A lysine on a surface loop, flanked by a proline and a leucine, marks this site on the biotin carboxyl carrier protein of acetyl-CoA carboxylase from Lactobacillaceae. The binder is an antibody Fv with a heavy chain (HC) and a light chain (LC). All structures and binding changes here are computational predictions, not observations.

Target sequence: MQAETLEKIMQAFEDGDTREFELNDGDFHLYLSKNKHVRPKETKVSEAPTMPAAMPTQPAAQSAQPTTHSIMAPLVGTVYLQPKLGAKPYVQVGDQVKVGQVVCVIEAMKMMTEVKSKINGTVKQIAVEDEQLVEVDQPLFEIEPA

Starting design: VH: QVQLQQSGAELVKPGASVKLSCKASGYTSARYSNYWVKQRPGQGLEWIGEIIVFEDTTNFNEKFKSKATLTVDKSSSTAYMQLSSLTSEDSAVYYCTRLEKVFYWGQGTLVTVSA VL: DIQMTQSPASLSVSVGETVTITCRASENINKYLAWYQQKQGKSPQLLVYAASNLADGVPSRFSGSGSGTQYSLKINSLQSEDFGSYYCQHYKGDTSTFGGGTKLEIK

Backbone model:
């Protein structure tokens, strides 16, 4: 995150009517709020414990997890699935996507932020609608890795 | 709400170029497209093309692809259309429109091409 | 390119009648369709967007409907101020096309 970009975000938040703003960009996390109290933090620390006792004779890695990866919203705002109303969407279910490919745009405080795929793969699901308000870490797309 | 103010009428000679402007105010969305529309006297509406402002992408009616050039000055929220190699067939009212969730229309600019 | 066929080209009707104007698209336009009214010498005025949503300030006697390739504008109980020209417009994809227009005249 460039310092000038951060300053512009903070200025836009201060000057606008937005009450709450959140951004995740890699390891960088920003949360801004004009509300009486901030978003609650859940801090359950689960120590320990615990081993999955079942030493599986089955191939746990093989039975594992879904083969899809979610692309999450990096900030709160309005998601746009197309560059203007009526245009071809940035991606559709079944499209191949590559690392760095724009899959949608999120508008917050009159600023547009591109959301890009971090993997190569196939779009399996689009979990949001055009012009939907989304929150930080809300799933936007499910991508089946190549 | 959204207001589009177009530049004044133009009287120009054949073969010349003209640049029309369309200034937006009162807009609420950063996702928009500017359209341009032609209407000759007593005729219907004809789409010229668009500029999708965030991406600087233009799309044209094939009929106008070599006639019109579309640009936007984002800092002033002003769209421009330049019409080149003017002929009498270009004499018309030209409207700008802005698509956010709905279409907003300017008042039109009359262009008259006369020798 | 998506072609829009608008009908009828003209209508001569009386105040109080109900009329329907239709537009047919050459392919599915997914309700990306607008209707306009244009008075002589004025800019077009938006009546309907997204096929069926009335624009702000438009009287409820106007309604839009349709999907796919077939769309209609209905005007119930015509008023004297409703006479003029009407146009449909698709805005799907990377082109836009207007219908040929409908001139609504008093009988």
């Amino acid at each position: 995150m460039q310092a000038e970009t951060l300053e512009k975000i903070m200025q836009a938040f201060e000057d606008g009517d937005t009450r709450e703003f959140e951004l995740n960009d890699g390891d960088f996390h920003l949360y801004l709020s004009k509300n009486k109290h901030v978003r609650p933090k859940e801090t359950k620390v689960s120590e320990a414990p615990t081993m999955p006792a079942a030493m599986p004779t089955q191939p746990a890695a093989q039975s594992a997890q879904p083969t899809t990866h979610s692309i999450m919203a990096p900030l709160v705002g309005t998601v746009y699935l197309q560059p203007k109303l009526g245009a071809k969407p940035y991606v559709q279910v079944g499209d191949q996507v590559k690392v760095g490919q724009v899959v949608c745009v999120i508008e917050a405080m009159k600023m547009m932020t591109e959301v890009k795929s971090k993997i190569n793969g196939t779009v399996k699901q689009i979990a949001v609608e055009d012009e939907q308000l989304v929150e930080v870490d809300q799933p936007l797309f499910e991508i089946e890795p190549a | 709400q959204v207001q589009l103010q177009q530049s004044g009428a133009e009287l120009v000679k054949p073969g010349a170029s003209v640049k029309l402007s369309c200034k937006a105010s009162g807009y609420t969305s950063a996702r928009y497209s500017n359209y341009w529309v032609k209407q000759r006297p007593g005729q219907g509406l004809e789409w010229i093309g668009e500029i999708i402002v965030f991406e600087d992408t233009t799309n044209f009616n094939e009929k106008f692809k070599s006639k019109a050039t579309l640009t936007v000055d984002k800092s002033s929220s002003t769209a421009y259309m330049q019409l080149s190699s003017l002929t009498s067939e270009d004499s018309a009212v030209y409207y700008c429109t802005r698509l956010e969730k709905v279409f907003y229309w300017g008042q039109g600019t009359l262009v008259t091409v006369s020798a | 390119d998506i072609q829009m066929t608008q009908s009828p080209a003209s209508l001569s009707v009386s105040v109080g009648e109900t009329v329907t104007i239709t537009c047919r698209a050459s392919e599915n336009i997914n309700k990306y369709l607008a209707w306009y009214q244009q008075k002589q010498g004025k800019s077009p005025q938006l009546l309907v967007y997204a096929a069926s949503n009335l624009a702000d300030g438009v009287p409820s006697r106007f309604s839009g409907s349709g999907s796919g390739t077939q769309y209609s504008l209905k005007i119930n109980s015509l008023q004297s101020e409703d006479f003029g020209s009407y146009y449909c417009q698709h805005y799907k994809g990377d082109t836009s096309t207007f219908g040929g227009g409908t001139k609504l005249e008093i009988k």

Numbering is sequential along each chain. Binder residues carry HC or LC, and all others belong to the target, including that lysine, Lys84. Each variant is made from the running best, initially the starting design, and compared with it.

## Variant 1: HC 35 and 99

What happens with glutamate in place of HC Tyr35 and glycine in place of HC Leu99?

Result: Predicted affinity falls sharply, and the starting design stays. HC Tyr35 hydrogen-bonds to Lys84, while HC Leu99 grazes Lys84 and Leu85. The variant cannot be placed reliably on the target. Shrinking two side chains beside the lysine may remove its support, but neither swap can be blamed alone.

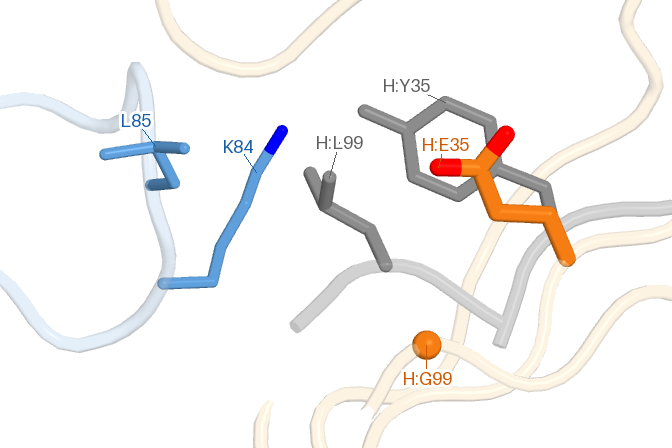
Glutamate in place of HC Tyr35 and glycine in place of HC Leu99, overlaid on the earlier pose, with old side chains gray, new ones orange, and target Lys84 and Leu85 blue. Here and below, any dashes link polar atoms that lie close in one sampled model; only those that persist from model to model count as bonds in the text.

## Variant 2: HC 55

How does threonine fare in place of HC Glu55?

Result: Predicted affinity is about the same, and the swap is not kept. The glutamate rests against Pro83 and hydrogen-bonds to Tyr90, whereas the shorter threonine hardly reaches either. These contacts appear to add little on balance.

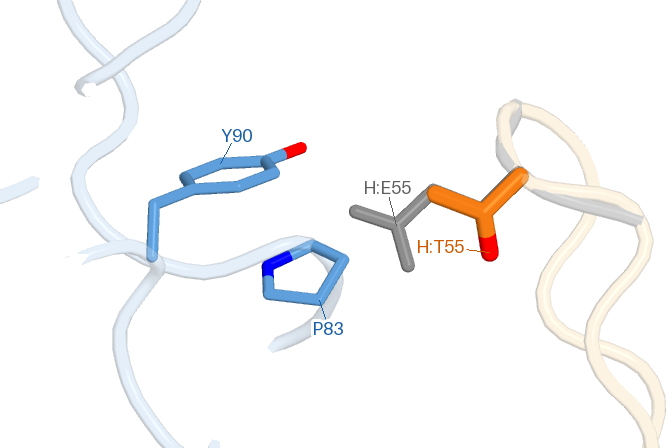
Threonine in place of HC Glu55 near Pro83 and Tyr90, with the old binder overlaid on the new pose.

## Variant 3: LC 92

What does tyrosine do in place of LC Lys92?

Result: The variant is predicted to bind better and becomes the running best. Both side chains only brush Gly86, so the contacts do not explain the gain. Removing a positive charge near the target's lysine-bearing loop is one possible reason.

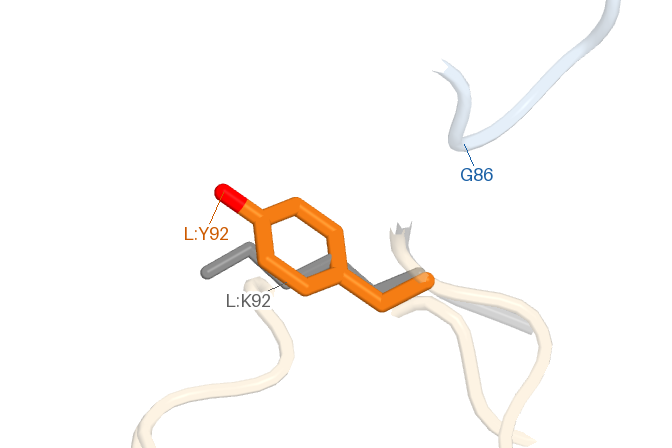
Tyrosine in place of LC Lys92, beside Gly86.

## Variant 4: HC 29

Does aspartate in place of HC Ser29 make a difference?

Result: Computed binding is essentially unchanged, and serine stays. The serine's hydrogen bond to Tyr80 gives way to a faint contact with Lys110, and HC Ala30 loses its backbone hydrogen bond to Glu107. Either these bonds are worth little here, or attraction between the aspartate and Lys110 offsets their loss.

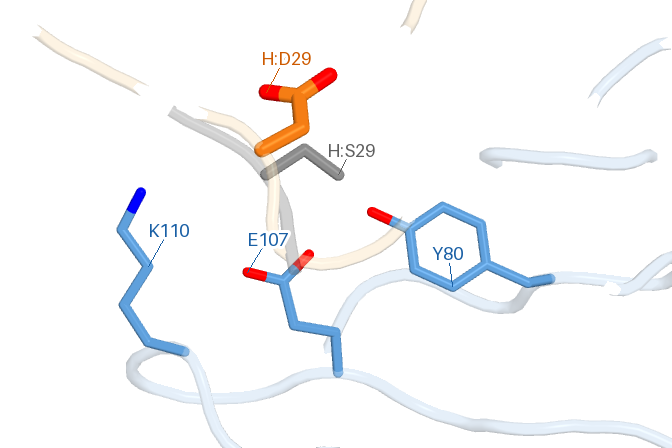
Aspartate in place of HC Ser29, with Tyr80, Glu107 and Lys110.

## Variant 5: HC 29 and 31

What follows from asparagine in place of HC Ser29 and histidine in place of HC Arg31?

Result: The pair is computed to be strongly unfavorable and is dropped. Histidine retains the arginine's packing against Tyr80, Pro83 and Lys84 and its bond to the Gln82 backbone, and adds contacts with Met112 and the Pro83 backbone. However, the salt bridges to Asp130 and Glu131 disappear. Asparagine also gives up the serine's bond to Tyr80 and only skims Glu107. The lost charge pairing is a plausible cause, though it is not isolated.

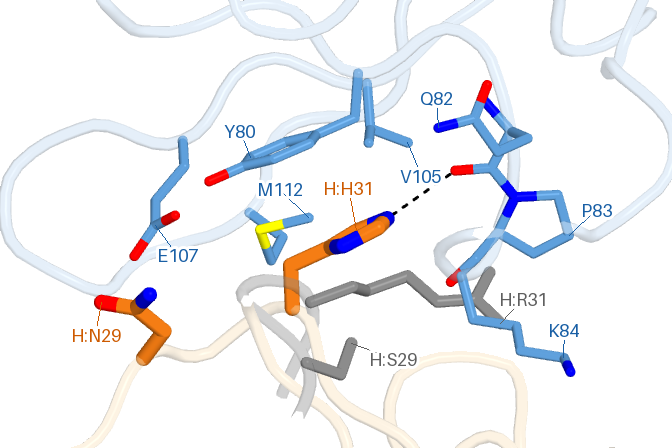
Histidine in place of HC Arg31 and asparagine in place of HC Ser29, with Tyr80, Gln82, Pro83, Lys84, Glu107 and Met112.

## Variant 6: HC 55 and 99

How does the design respond to leucine in place of HC Glu55 and methionine in place of HC Leu99?

Result: It is predicted to bind much more weakly, so neither swap is kept. HC Leu55 still meets Pro83 but cannot hydrogen-bond to Tyr90. Methionine retains the Leu85 contact at HC 99 and also presses against Lys84, as HC Glu50 now does. Meanwhile, Lys84 loses its contacts with HC Ser33 and HC Tyr35, and Leu85 loses LC Tyr32. Since variant 2 sheds the Tyr90 bond at little cost, disruption around the lysine seems the likelier cause.

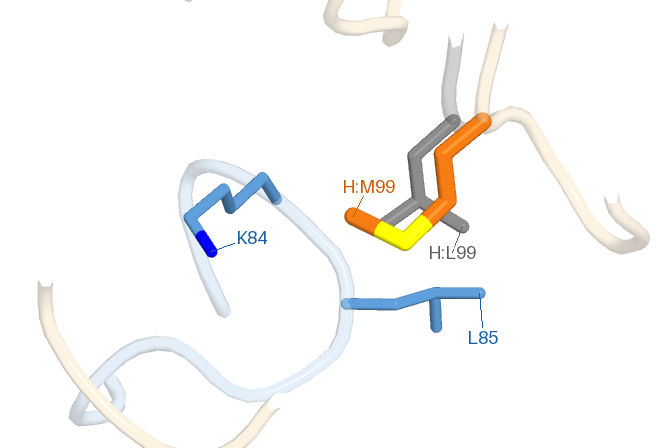
Methionine in place of HC Leu99, beside Lys84 and Leu85.

## Variant 7: HC 31 and 55

What about proline in place of HC Arg31, together with leucine in place of HC Glu55?

Result: Predicted affinity falls steeply, leaving the running best unchanged. No dependable model of the complex emerges. Proline cannot reproduce the arginine's salt bridges and may distort the binder's loop, while leucine cannot make the glutamate's bond to Tyr90.

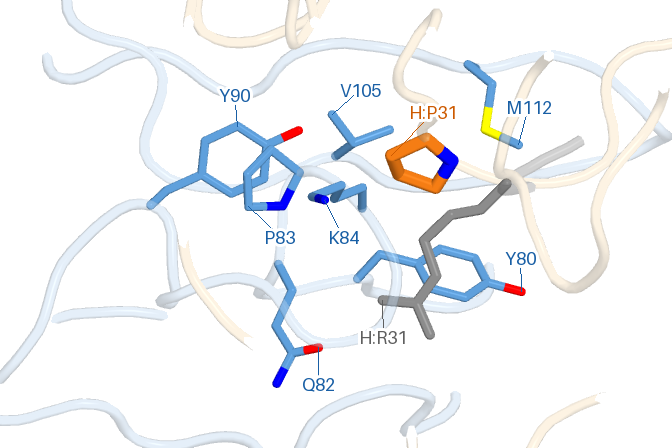
Proline in place of HC Arg31, with Tyr80, Gln82, Pro83, Lys84 and Tyr90.

## Variant 8: HC 31 and LC 93

What is the effect of isoleucine in place of HC Arg31 and threonine in place of LC Gly93?

Result: This variant is predicted to bind far worse and is set aside. Its position on the target is uncertain, so only the old contacts offer clues. Isoleucine lacks the polar tip with which arginine engages Asp130 and Glu131. LC Gly93 bonds backbone to backbone with Gly86, a close approach that a branched threonine might hinder.

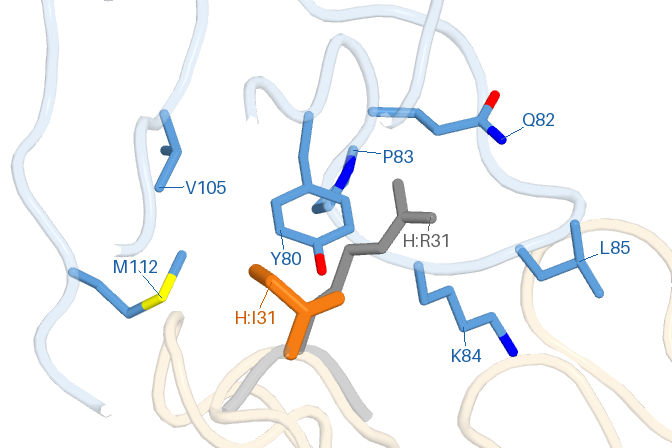
Isoleucine in place of HC Arg31, with Tyr80, Gln82, Pro83, Lys84 and Leu85.

## Variant 9: HC 99

How does aspartate perform in place of HC Leu99?

Result: The swap is computed to be unfavorable, and leucine stays. Aspartate lies against Leu85, as leucine does, but forms no salt bridge with Lys84. Although HC Glu50 gains packing against the lysine, HC Tyr35 loses its bond to it, and LC Tyr32 parts from Leu85. The carboxylate probably pays for shedding water without gaining a charged partner.

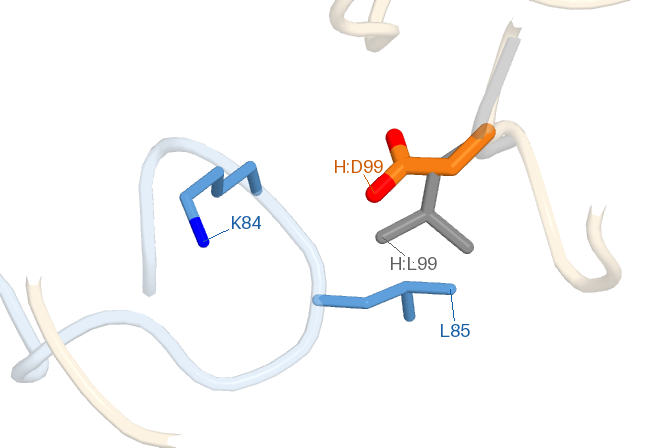
Aspartate in place of HC Leu99, beside Lys84 and Leu85.

## Variant 10: HC 31 and 58

What happens with tyrosine in place of HC Arg31 and leucine in place of HC Thr58?

Result: Predicted affinity rises, and both swaps enter the running best. Tyrosine gives up the arginine's salt bridges but keeps its other contacts. It adds packing against Gln82 and Met112, plus hydrogen bonds to the Gln82 side chain and the Lys84 backbone. Nearby, HC Phe54 takes over from HC Glu55 against Pro83, HC Ser29 loses its bond to Tyr80, and HC Ala30 stops packing against Glu107.

A broad ring with a hydroxyl seems well suited to this mix of nonpolar surface and exposed backbone. Neither residue at HC 58 makes lasting contact with the target, though an indirect contribution remains possible.

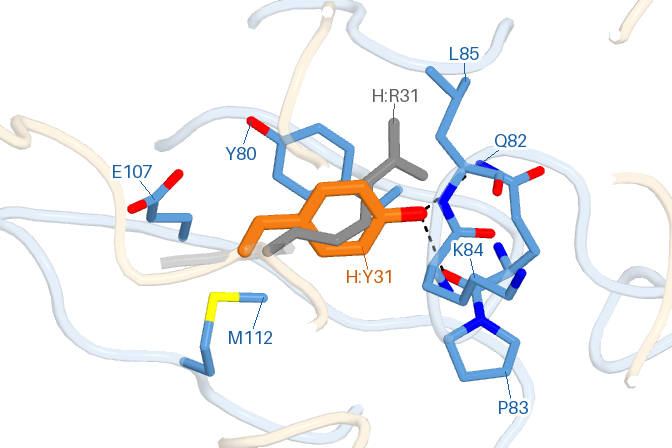
Tyrosine in place of HC Arg31, with Tyr80, Gln82, Pro83, Lys84 and Met112.

## Variant 11: HC 31 and 33

What does threonine do in place of both HC Tyr31 and HC Ser33?

Result: The variant is predicted to bind far more weakly and is discarded. No trustworthy pose is found. Threonine is probably too short to cover the tyrosine's patch, including Tyr80 and Met112. At HC 33, its extra methyl group could crowd Lys84, which the serine already contacts.

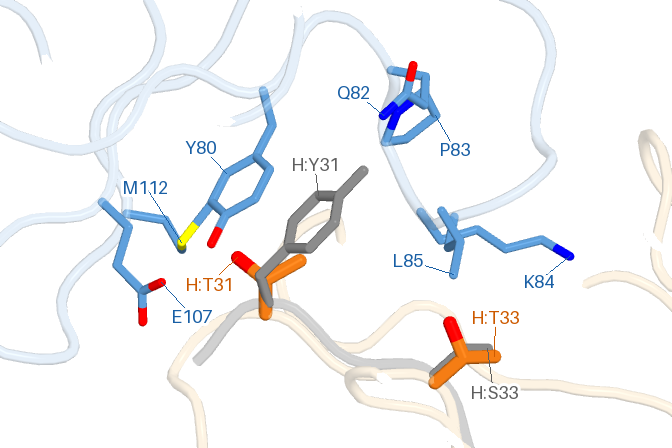
Threonines in place of HC Tyr31 and HC Ser33, overlaid on the earlier pose with Tyr80, Gln82, Pro83, Lys84 and Met112.

## Variant 12: HC 99 and LC 96

How do glutamate in place of HC Leu99 and isoleucine in place of LC Ser96 fare together?

Result: The design is predicted to bind more tightly, and both swaps carry forward. Glutamate trades the leucine's packing against Leu85 for a salt bridge with Lys84. Isoleucine lightly touches that lysine, where serine has no steady contact. HC Tyr31 and HC Lys101 now cover Leu85, and HC Glu55 returns to Pro83, while Lys84 loses its contacts with HC Ser33, HC Tyr35 and LC Gly93.

One methylene longer than the aspartate of variant 9, glutamate plausibly reaches a charge that the shorter acid misses. The isoleucine may share the credit.

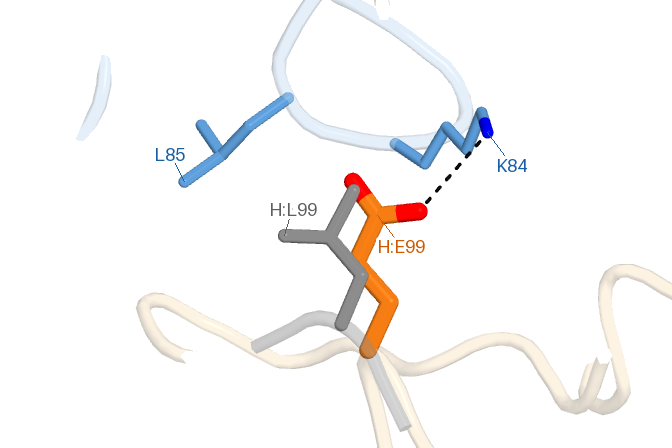
Glutamate in place of HC Leu99, beside Lys84 and Leu85.

## Variant 13: HC 52

What follows from asparagine in place of HC Ile52?

Result: The swap is computed to be highly unfavorable, so isoleucine stays. It sits against Pro83 and Lys84, and with asparagine the complex has no well-defined arrangement. A polar amide is likely a poor partner for the proline ring and the lysine's hydrocarbon stem.

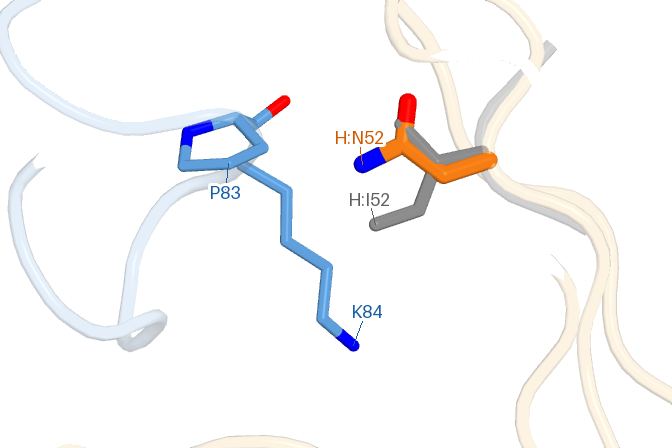
Asparagine in place of HC Ile52, overlaid on the earlier pose with Pro83 and Lys84.

## Variant 14: LC 92

What is the effect of phenylalanine in place of LC Tyr92?

Result: Predicted affinity holds roughly steady, and tyrosine remains. Either ring only grazes Gly86. The hydroxyl therefore seems unnecessary for the gain in variant 3.

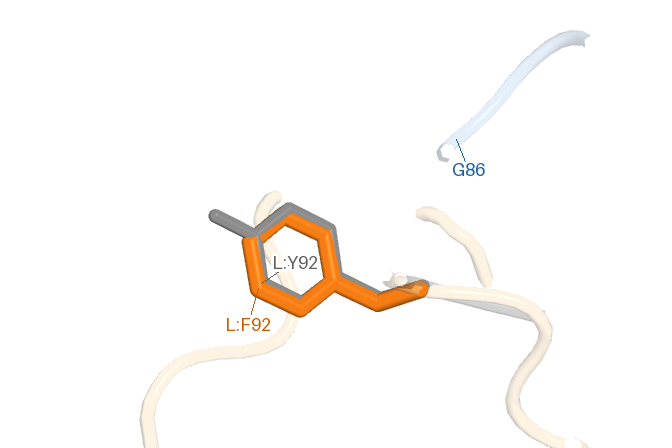
Phenylalanine in place of LC Tyr92, beside Gly86.

## Variant 15: HC 30 and 31

Do serine in place of HC Ala30 and arginine in place of HC Tyr31 make a difference?

Result: Predicted affinity falls a long way, and the running best stands. Arginine regains its salt bridges to Asp130 and Glu131 but lacks the tyrosine's packing against Leu85 and Met112 and much of its hydrogen bonding to the loop. Serine engages Glu107 and Met112 but loses the alanine's contacts with Lys110 and Met111. HC Ser29 also loses a bond to Glu107.

The restored salt bridges evidently do not repay these combined losses, even though a like-charge approach between HC Glu55 and Glu114 is relieved.

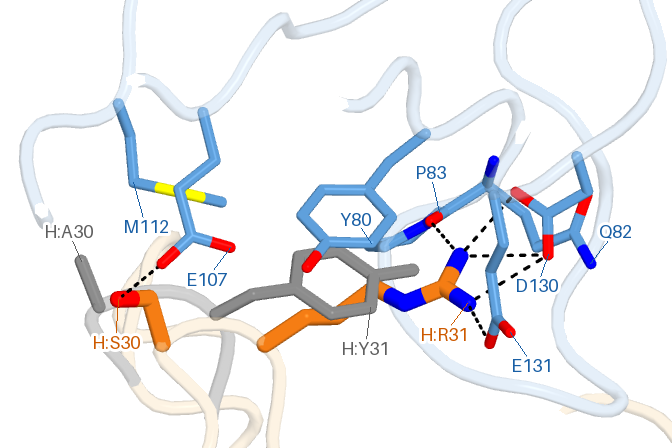
Arginine in place of HC Tyr31 and serine in place of HC Ala30, with Tyr80, Gln82, Glu107, Met112, Asp130 and Glu131.

## Variant 16: HC 27 and 31

What about lysine in place of HC Tyr27 and aspartate in place of HC Tyr31?

Result: The variant is predicted to bind much worse and is not kept. Its pose is too uncertain to read. HC Tyr27 just reaches Lys110, which could repel a lysine. Aspartate at HC 31 removes the ring and may bring negative charge near the target's acidic residues.

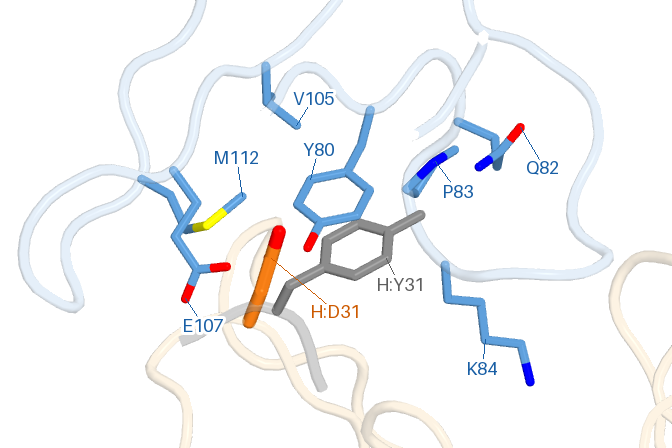
Aspartate in place of HC Tyr31, overlaid on the earlier pose with Tyr80, Gln82, Pro83, Lys84, Glu107 and Met112.

## Variant 17: HC 52 and LC 96

How does the design respond to valine in place of HC Ile52 and leucine in place of LC Ile96?

Result: The pair is computed to be very unfavorable, and both isoleucines stay. Valine still contacts Pro83 and Lys84, and leucine still brushes Lys84, so the contacts leave the loss unexplained. Exact side-chain shape may matter at one position or both.

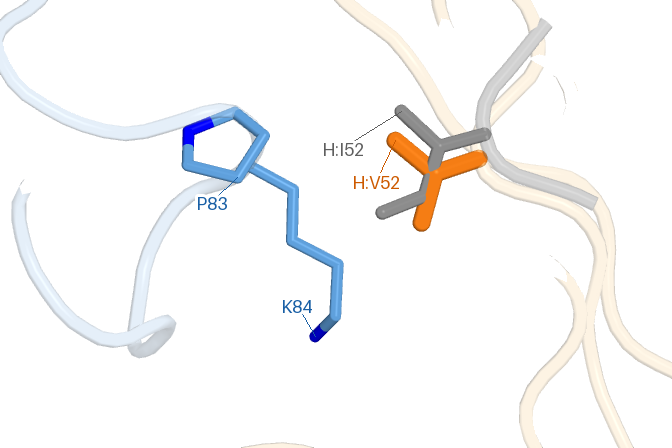
Valine in place of HC Ile52, beside Pro83 and Lys84.

## The overall best

Variant 12 is the overall best and is predicted to bind far more tightly than the starting design. Its accumulated swaps give it HC Tyr31, HC Leu58, HC Glu99, LC Tyr92 and LC Ile96, and its interface is modelled with confidence.

Final design: VH: QVQLQQSGAELVKPGASVKLSCKASGYTSAYYSNYWVKQRPGQGLEWIGEIIVFEDTLNFNEKFKSKATLTVDKSSSTAYMQLSSLTSEDSAVYYCTREEKVFYWGQGTLVTVSA VL: DIQMTQSPASLSVSVGETVTITCRASENINKYLAWYQQKQGKSPQLLVYAASNLADGVPSRFSGSGSGTQYSLKINSLQSEDFGSYYCQHYYGDTITFGGGTKLEIK

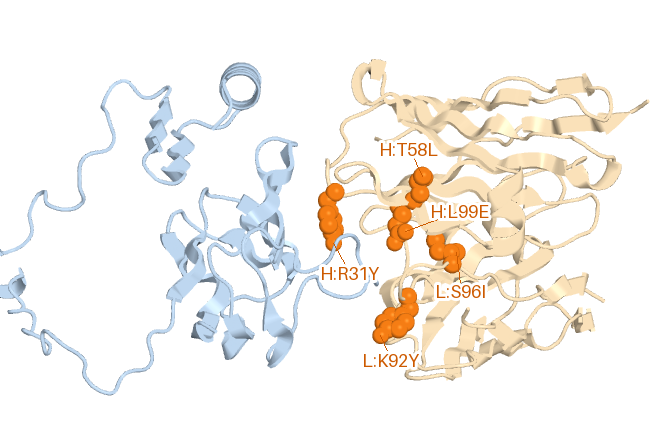
The whole final complex, with the target pale blue, the binder pale orange, and side chains that differ from the start as orange spheres.

## What this target wants

The predictions favor a binder that surrounds the loop from Gln82 to Gly86. Lys84 is best met by acids long enough to reach it, HC Glu50 and HC Glu99, with nonpolar HC Ile52 alongside. At HC 31 they favor tyrosine, which combines broad packing with hydrogen bonds to the loop backbone.

Around this core, small HC Ala30 fits against Lys110, Met111 and Met112, and aromatic HC Phe54 covers Pro83, Val105 and Met112. LC Tyr32 and HC Lys101 rest on Leu85, and LC Gly93 bonds to Gly86. These roles come from the modelled contacts, as none is tested alone. At LC 92, an aromatic ring is favored over lysine.

The predictions argue against asparagine at HC 52 and aspartate at HC 99. With less certainty, because the swaps come in pairs, they also disfavor smaller side chains at HC 31 and even conservative reshaping of the isoleucines beside Lys84.